The starting design was an antibody Fv, a heavy and a light variable domain, set against the S4 RNA-binding domain of tyrosine--tRNA ligase 1 from Pseudoalteromonas translucida. Every structure and outcome here came from a structure prediction model, and none was checked by experiment.

Target sequence: INIAELLVKSELASSKRTARELINANAIKINGEAITDEHAQLDFPLFDRFWVMQRGKKQFRLIKL

Starting design: VH: EVQLVQSGAEVKKPGSSVKVSCKASGGTFRNYYISWVRQAPGQGLEWMGGINLKYGFTHYAQKFQGRVTITADESTSTAYMELSSLRSEDTAVYYCARRSQGSSSDDDDIYSWGQGTLVTVSS VL: NFMLTQPHSVSESPGKTVTISCTRSSGDIDDYWVYWYQQRPGSAPTTVIYRDDQRPSGVPDRFSGSIDSSSNSASLTISGLKTEDEADYYCQSLDDEVIGYVFGGGTKLTVL

Co-folded model of the target and the binder:
Amino acid sequence: INIAELLVKSELASSKRTARELINANAIKINGEAITDEHAQLDFPLFDRFWVMQRGKKQFRLIKL
Amino acid sequence: EVQLVQSGAEVKKPGSSVKVSCKASGGTFRNYYISWVRQAPGQGLEWMGGINLKYGFTHYAQKFQGRVTITADESTSTAYMELSSLRSEDTAVYYCARRSQGSSSDDDDIYSWGQGTLVTVSS
Amino acid sequence: NFMLTQPHSVSESPGKTVTISCTRSSGDIDDYWVYWYQQRPGSAPTTVIYRDDQRPSGVPDRFSGSIDSSSNSASLTISGLKTEDEADYYCQSLDDEVIGYVFGGGTKLTVL
């Protein structure tokens, strides 16, 4: 799964370029873990169902698996 | 421990270009994000742009878009910043700074800085 | 775009405590993490605080960071001042409209 694509689909980023810039700026967390690689493996979904994507400290999106 | 060693000071004429190098030792080069920051004499720090070395993705500050080019050469573990159409206000110390990328450790969010390269633009 | 405003200079005696402010001109300081850098004369910057209030390994615990949402500001606090703390200090945050780093104007700390 490509994280830049998830950021665009979840509307946390307006484009893949913006998503990559945010990742490179250390502005993105998933389930509380900083994401610095758009190809990072996503471990430990919350309650086996959810990824909580975060931009900065206050913008959140819930991705249901 | 990762060390960043930059190229030596340069004196340039207005209208020319400068290319500053930043050689990394230690660690795995492609695991770094390299940022370039400048500091005019007596002034503060100003971010210019950066490069994700793993994928070659570059991002430039809007002020420098069109004048700055950031590249890297993995075979020599060296990043480069080139600034074109130099003006006297581009006189500054140019720093490279790196952080690790990949794993989500606290150290991944901490920059290590090169020694700086003075670029003087004068007629 | 926004600015991060710091006092131009602060001074204090050895052993005392100083606080350096960093006020965001527009938008919310609490939207993104704040970083603090120390720059001694003639040297490159080094990180003393990351992610608002965290210290890198090797940075003394007398350095602390905080966020005050009501004043839209971040603060660097240095207790037990030593003469070696005399330096310029810069805050830094993210501008998410253009996805770029913004530095404060810098604060010259004098330890007298």

Numbering runs sequentially along each chain. I'll mark antibody residues as heavy or light, so any other residue is the target's.

The heavy chain lay against a target helix, from Arg17 to Asn24, and the loop around Asp37. The light chain met that helix at Glu21, Leu22 and Ala25, and surrounded a basic stretch, Arg55, Lys57 and Lys58, with aspartates.

## Variant 1

Heavy Arg99Asn sharply reduced predicted binding. The arginine, in CDR-H3, had hydrogen-bonded to the backbone of target Asn24. Asparagine may have been too short to reach, though the variant could not be placed reliably. The starting design remained the current lead.

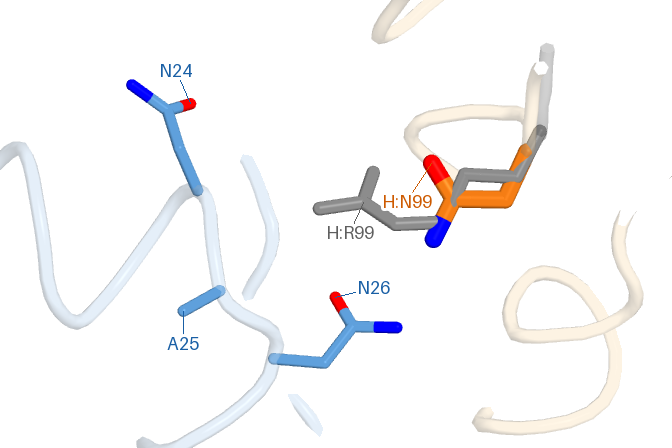
Heavy Arg99Asn is overlaid on the earlier pose near Asn24, Ala25 and Asn26, with the old side chain gray, the new one orange and target residues blue. Here and below, any dashes link polar atoms that lie close in one sampled model; some don't hold up in repeat predictions, and the text doesn't count them.

## Variant 2

Light Asp31Ser + light Tyr101Ala was predicted to impair binding severely, leaving no trustworthy pose. The aspartate had made a backbone hydrogen bond with Lys57 and a salt bridge with Lys58, while the tyrosine had grazed Asn24 and Ala25. Either mutation, or both, could have been responsible.

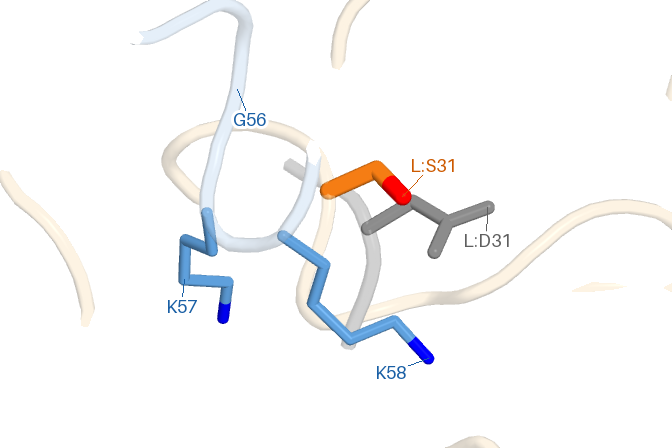
Light Asp31Ser is overlaid on the earlier pose beside target Gly56, Lys57 and Lys58.

## Variant 3

With heavy His59Gln, predicted binding fell steeply. This CDR-H2 histidine had rested against Glu21 on the helix. Perhaps a flexible amide could not replace the flat ring, but the new pose was too uncertain to tell.

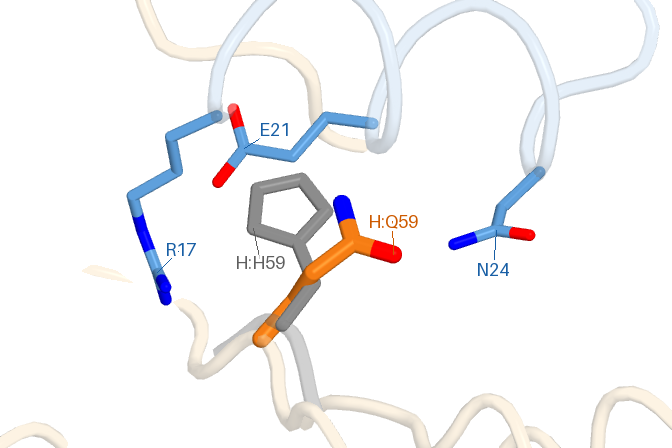
Heavy His59Gln appears with target Arg17, Glu21 and Asn24.

## Variant 4

Light Ile99Asn greatly reduced predicted binding. From CDR-L3, the isoleucine had packed against Glu21 and Leu22, and without it no dependable pose emerged. A polar amide probably suited that patch less well than a branched hydrocarbon.

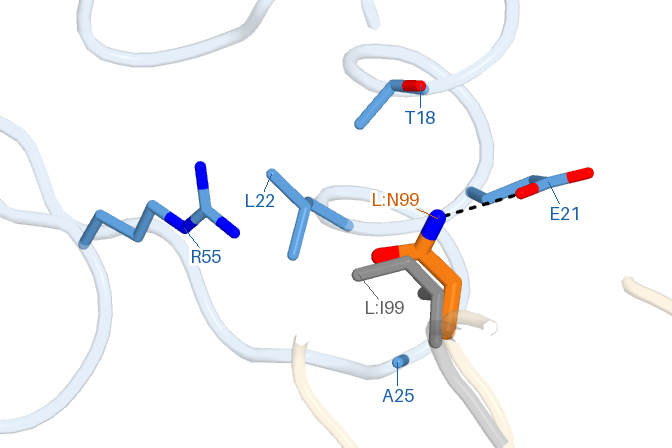
Light Ile99Asn is shown among target Glu21, Leu22, Ala25 and Arg55.

## Variant 5

Heavy Gln101Lys improved predicted binding and gave a new current lead. The CDR-H3 glutamine had only brushed Thr36, and the lysine made no lasting contact, so the benefit was probably indirect. Heavy Arg30 and heavy Asn31 now engaged Thr36, and heavy Arg99 bonded to the Ala25 backbone. In exchange, heavy Gly102 lost its bond to Thr36, and heavy Asn52 its packing against Asn24.

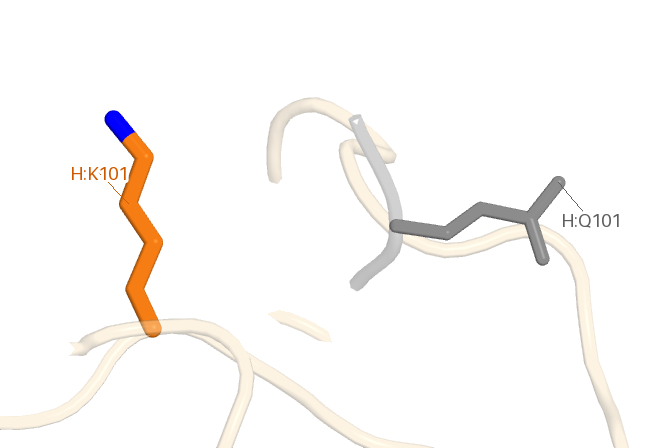
Heavy Gln101Lys is shown with the old binder laid onto the new pose and no target residue close enough to draw.

## Variant 6

Light Val98Thr was predicted to improve binding, and it joined the current lead. The CDR-L3 valine had made no consistent contact, whereas threonine just reached Glu21. A hydroxyl may sit better beside that acid. Still, heavy His59 lost a hydrogen bond to Glu21 and heavy Arg99 its packing against Ala25, so the contacts did not readily explain the gain.

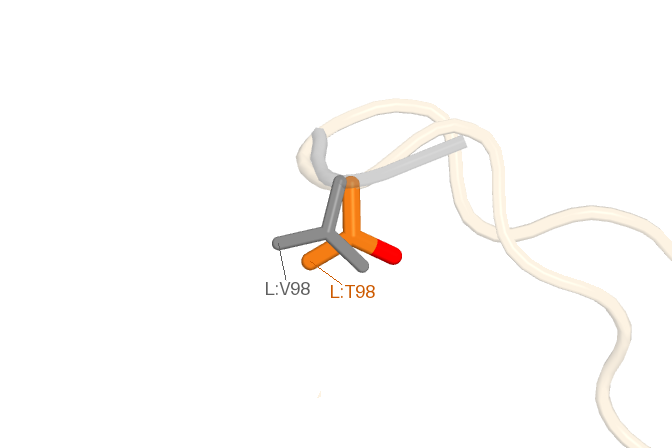
Light Val98Thr appears with no target residue near enough to include.

## Variant 7

Under light Tyr101Asp, predicted binding was much reduced. The CDR-L3 ring had lain against Ala25, and aspartate held no contact. Heavy Arg99 also traded its hydrogen bond to Ala25 for packing. A short, charged side chain was presumably a poor cover for alanine's methyl group.

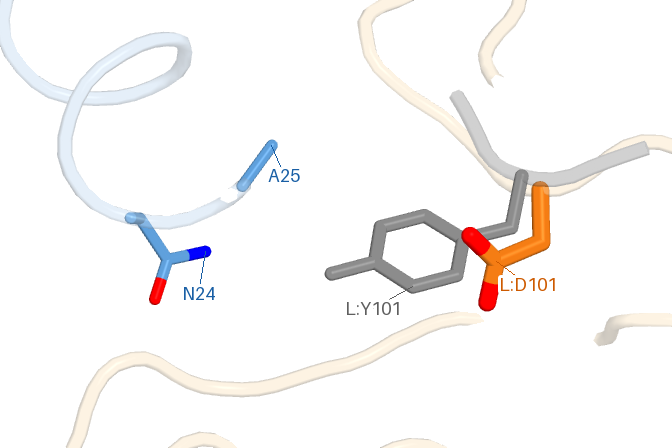
Light Tyr101Asp is shown beside target Asn24 and Ala25.

## Variant 8

Light Asp28Tyr + light Arg51Ser left predicted binding about unchanged and was not kept. The tyrosine only skimmed Lys58, where aspartate had formed a salt bridge, and light Asp30 lost its bridge to Lys57. The serine, meanwhile, removed a positive charge near target Lys29. Relief of that repulsion may have offset the losses, or each effect may have been small.

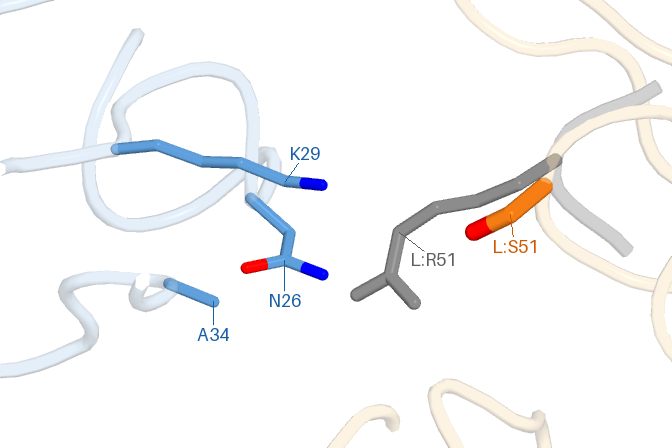
Light Arg51Ser appears with target Asn26, Lys29 and Ala34.

## Variant 9

With heavy Tyr33Arg + heavy Asp108Ser, predicted binding improved, and both entered the current lead. In CDR-H1, tyrosine had simply packed against Asn24. Arginine kept that contact, reached Thr36, and hydrogen-bonded to Asn26 and the Asn24 backbone. In CDR-H3, serine bonded through its backbone to Asn26, where aspartate had lacked a steady partner.

CDR-H2 gained contacts too, including the bond from heavy His59 to Glu21, while heavy Arg30 and heavy Arg99 lost hydrogen bonds. A long hydrogen-bond donor plausibly suited the oxygens at the helix end, but neither mutation was tested alone.

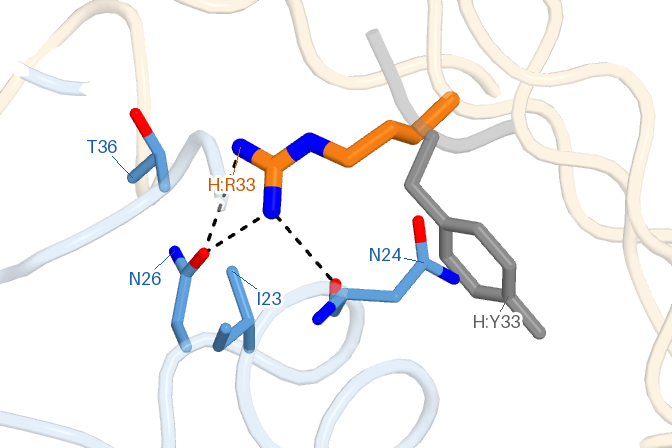
Heavy Tyr33Arg is shown among target Ile23, Asn24, Asn26 and Thr36.

## Variant 10

Light Asp31Ala made little difference to predicted binding, and the current lead stood. Alanine gave up the Lys58 salt bridge but kept the backbone bond to Lys57, so this CDR-L1 charge seemed dispensable. That cast suspicion on light Tyr101Ala in variant 2, although both the background and the replacement for the aspartate differed there.

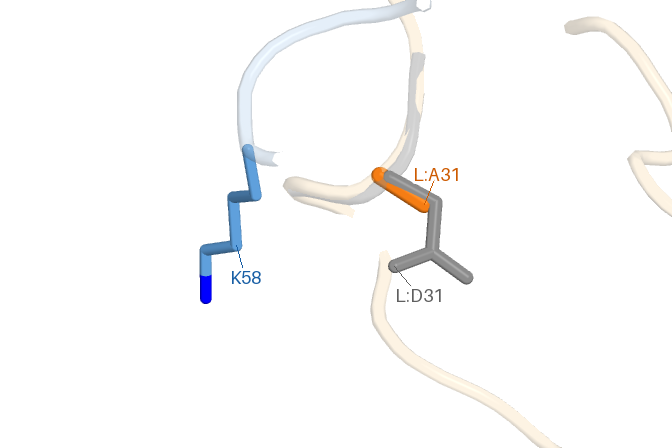
Light Asp31Ala appears next to target Lys58.

## Variant 11

Light Trp33Asn was predicted to impair binding. The CDR-L1 tryptophan had spread across Ala27, Lys29, Gly56 and Lys57, while asparagine scarcely reached Lys57. Among other shifts, light Asp30 lost its salt bridge. This surface apparently favored a broad ring, which can lie against backbone and the carbon stems of lysines.

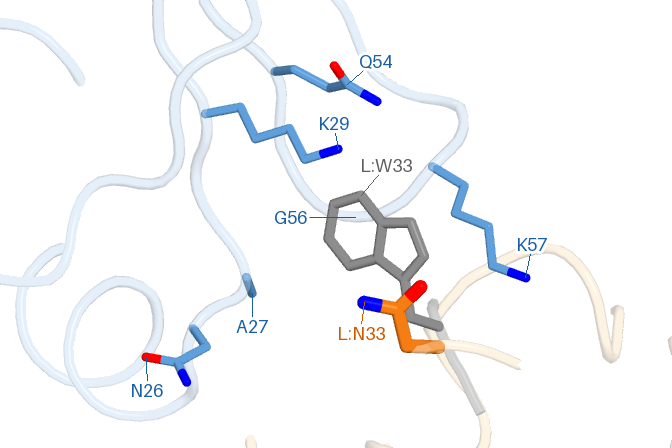
Light Trp33Asn is shown with target Ala27, Lys29, Gly56 and Lys57.

## Variant 12

Light Asp30Tyr brought a large drop in predicted binding. The CDR-L1 aspartate had paired with Lys57, and the variant had no reliable pose. That bridge had vanished without net cost in variant 8, so added bulk or an altered loop may also have mattered.

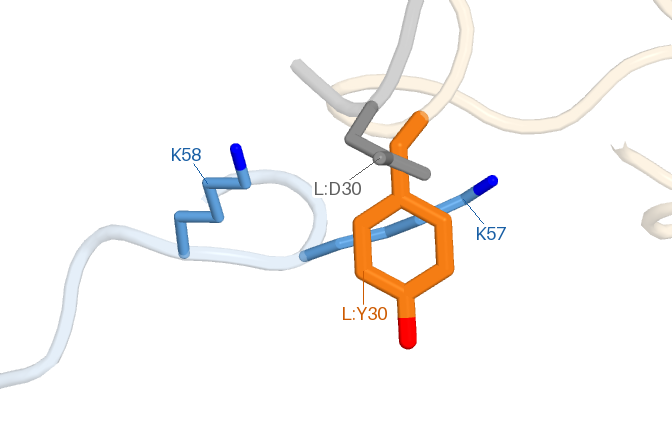
Light Asp30Tyr appears beside target Lys57 and Lys58.

## Variant 13

Light Tyr35His reduced predicted binding. The tyrosine had lightly touched Asn26, and histidine made no stable contact. Light Arg51 lost a bond to the Asn26 backbone and light Trp33 came off Ala27, while the heavy chain both gained and lost contacts. The larger ring may have supported its neighbors.

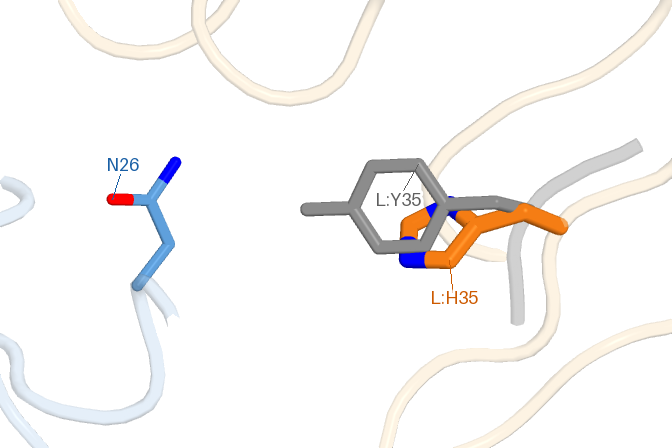
Light Tyr35His is shown near target Asn26.

## Variant 14

Light Tyr101Asp, now made in the newer lead, was again predicted to impair binding severely. The ring's glancing contacts with Asn24 and Ala25 disappeared. Despite gains elsewhere, heavy Arg33 lost its hydrogen bonds and its packing against Thr36, suggesting that the tyrosine helped organize both chains around the helix end.

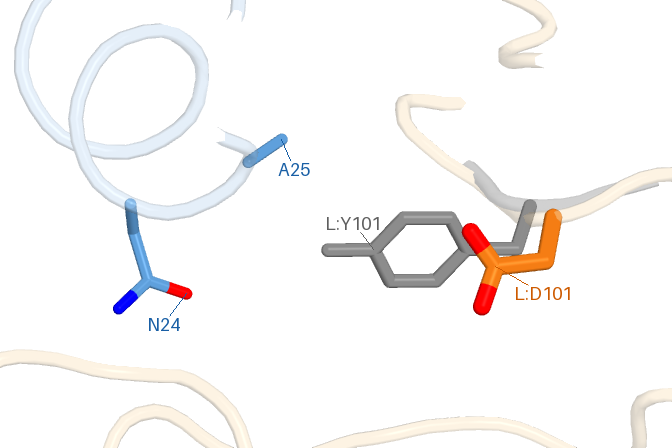
Light Tyr101Asp appears with target Asn24 and Ala25.

## Variant 15

With light Asp30Ile, predicted binding was greatly reduced. Isoleucine could not replace the salt bridge to Lys57, and the pose became uncertain. Since an aromatic and an aliphatic residue had both fared badly, the position seemed to favor something small and acidic.

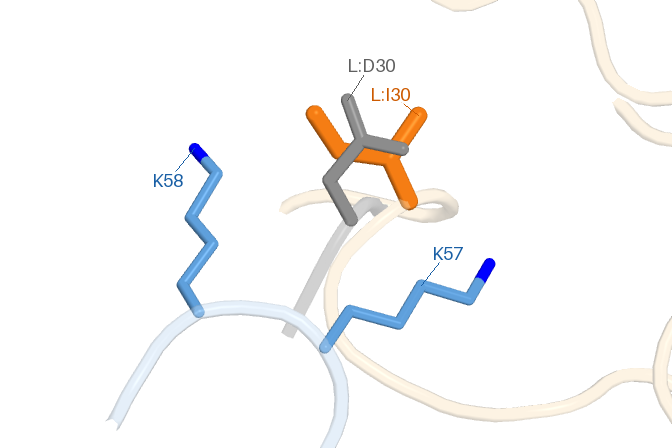
Light Asp30Ile is shown next to target Lys57 and Lys58.

## Variant 16

Heavy His59Asn lowered predicted binding. Histidine had both packed against Glu21 and hydrogen-bonded to it, whereas asparagine merely brushed Glu21 and Arg17. Heavy Phe57 picked up contact with Glu21, apparently without compensating. Together with the glutamine result, this suggested that an amide could not stand in for the ring.

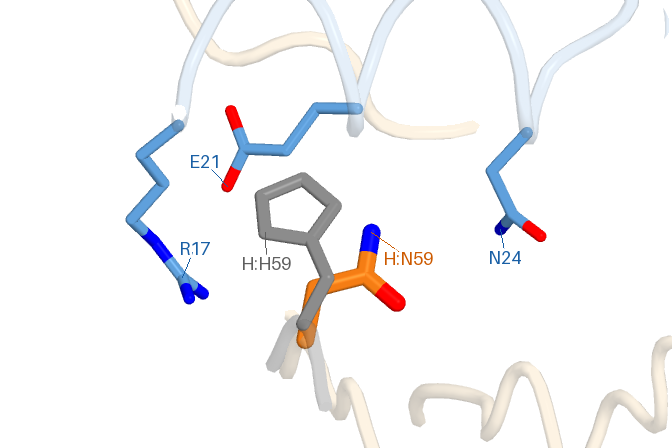
Heavy His59Asn appears among target Arg17, Glu21 and Asn24.

## Variant 17

Heavy Arg33Gln + light Asp31Lys strongly reduced predicted binding. Glutamine still engaged Asn24 but missed its backbone, Asn26 and Thr36. Lysine kept the backbone bond to Lys57 but put a positive charge where Lys58 had found an acid, and Lys58 now paired with light Asp30. Shorter reach and charge reversal could each have contributed.

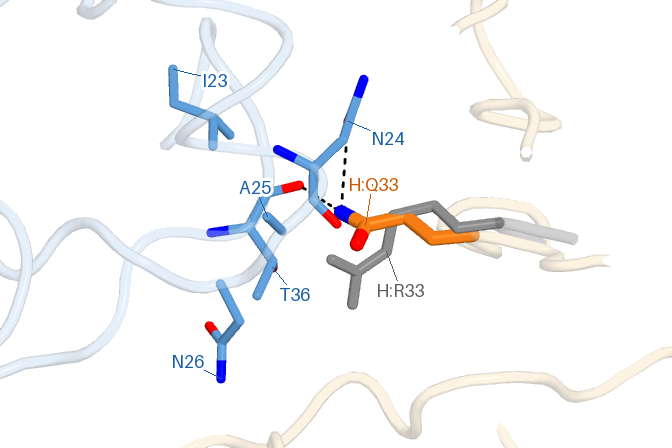
Heavy Arg33Gln is shown with target Asn24, Asn26 and Thr36.

## Variant 18

Light Asp52Ile was predicted to impair binding greatly. This CDR-L2 aspartate had formed a salt bridge with Lys57, and its replacement gave no credible pose. Isoleucine probably left the lysine's charge less well compensated.

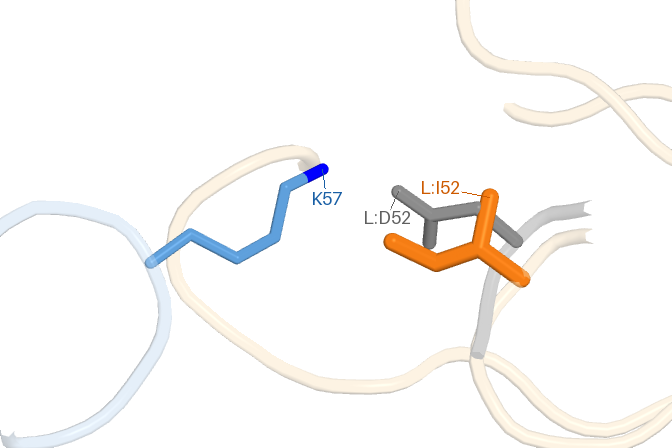
Light Asp52Ile is overlaid on the earlier pose beside target Lys57.

## What the predictions favored

The best design was variant 9, carrying heavy Tyr33Arg + heavy Gln101Lys + heavy Asp108Ser + light Val98Thr. Its predicted binding was greatly improved over the start, and its interface was modelled with confidence.

Final design: VH: EVQLVQSGAEVKKPGSSVKVSCKASGGTFRNYRISWVRQAPGQGLEWMGGINLKYGFTHYAQKFQGRVTITADESTSTAYMELSSLRSEDTAVYYCARRSKGSSSDDSDIYSWGQGTLVTVSS VL: NFMLTQPHSVSESPGKTVTISCTRSSGDIDDYWVYWYQQRPGSAPTTVIYRDDQRPSGVPDRFSGSIDSSSNSASLTISGLKTEDEADYYCQSLDDETIGYVFGGGTKLTVL

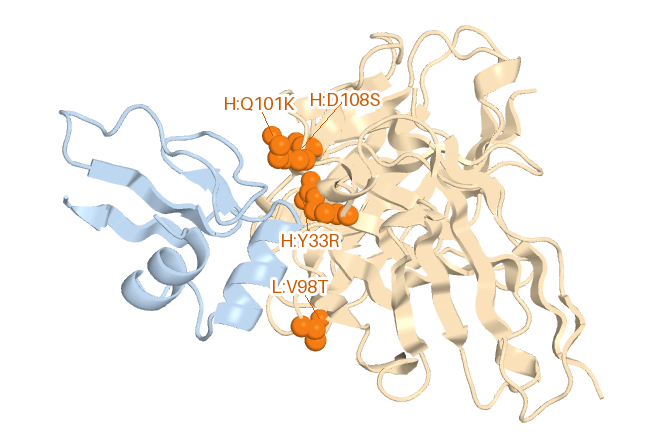
The whole final complex is shown with the target pale blue, the binder pale orange and side chains that differ from the start as orange spheres.

So what did this target want? Around Asn24, Asn26 and Thr36, the predictions favored hydrogen bonding, supplied by heavy Arg33 and heavy Ser108 as a pair. Along the helix they favored a long donor at heavy Arg99, a polar ring at heavy His59, a hydrophobe at light Ile99 and an aromatic at light Tyr101. Heavy Lys101 and light Thr98 helped for less obvious reasons.

Around Lys57, they favored acids at light Asp30 and light Asp52 and a broad ring at light Trp33, perhaps supported by light Tyr35. The individual salt bridges to Lys58 looked more expendable. The changes to avoid, by these predictions, were putting hydrophobic residues in place of the acids at Lys57, and putting smaller or more polar ones where rings, hydrophobes and long side chains met the target, even when the original contact looked slight.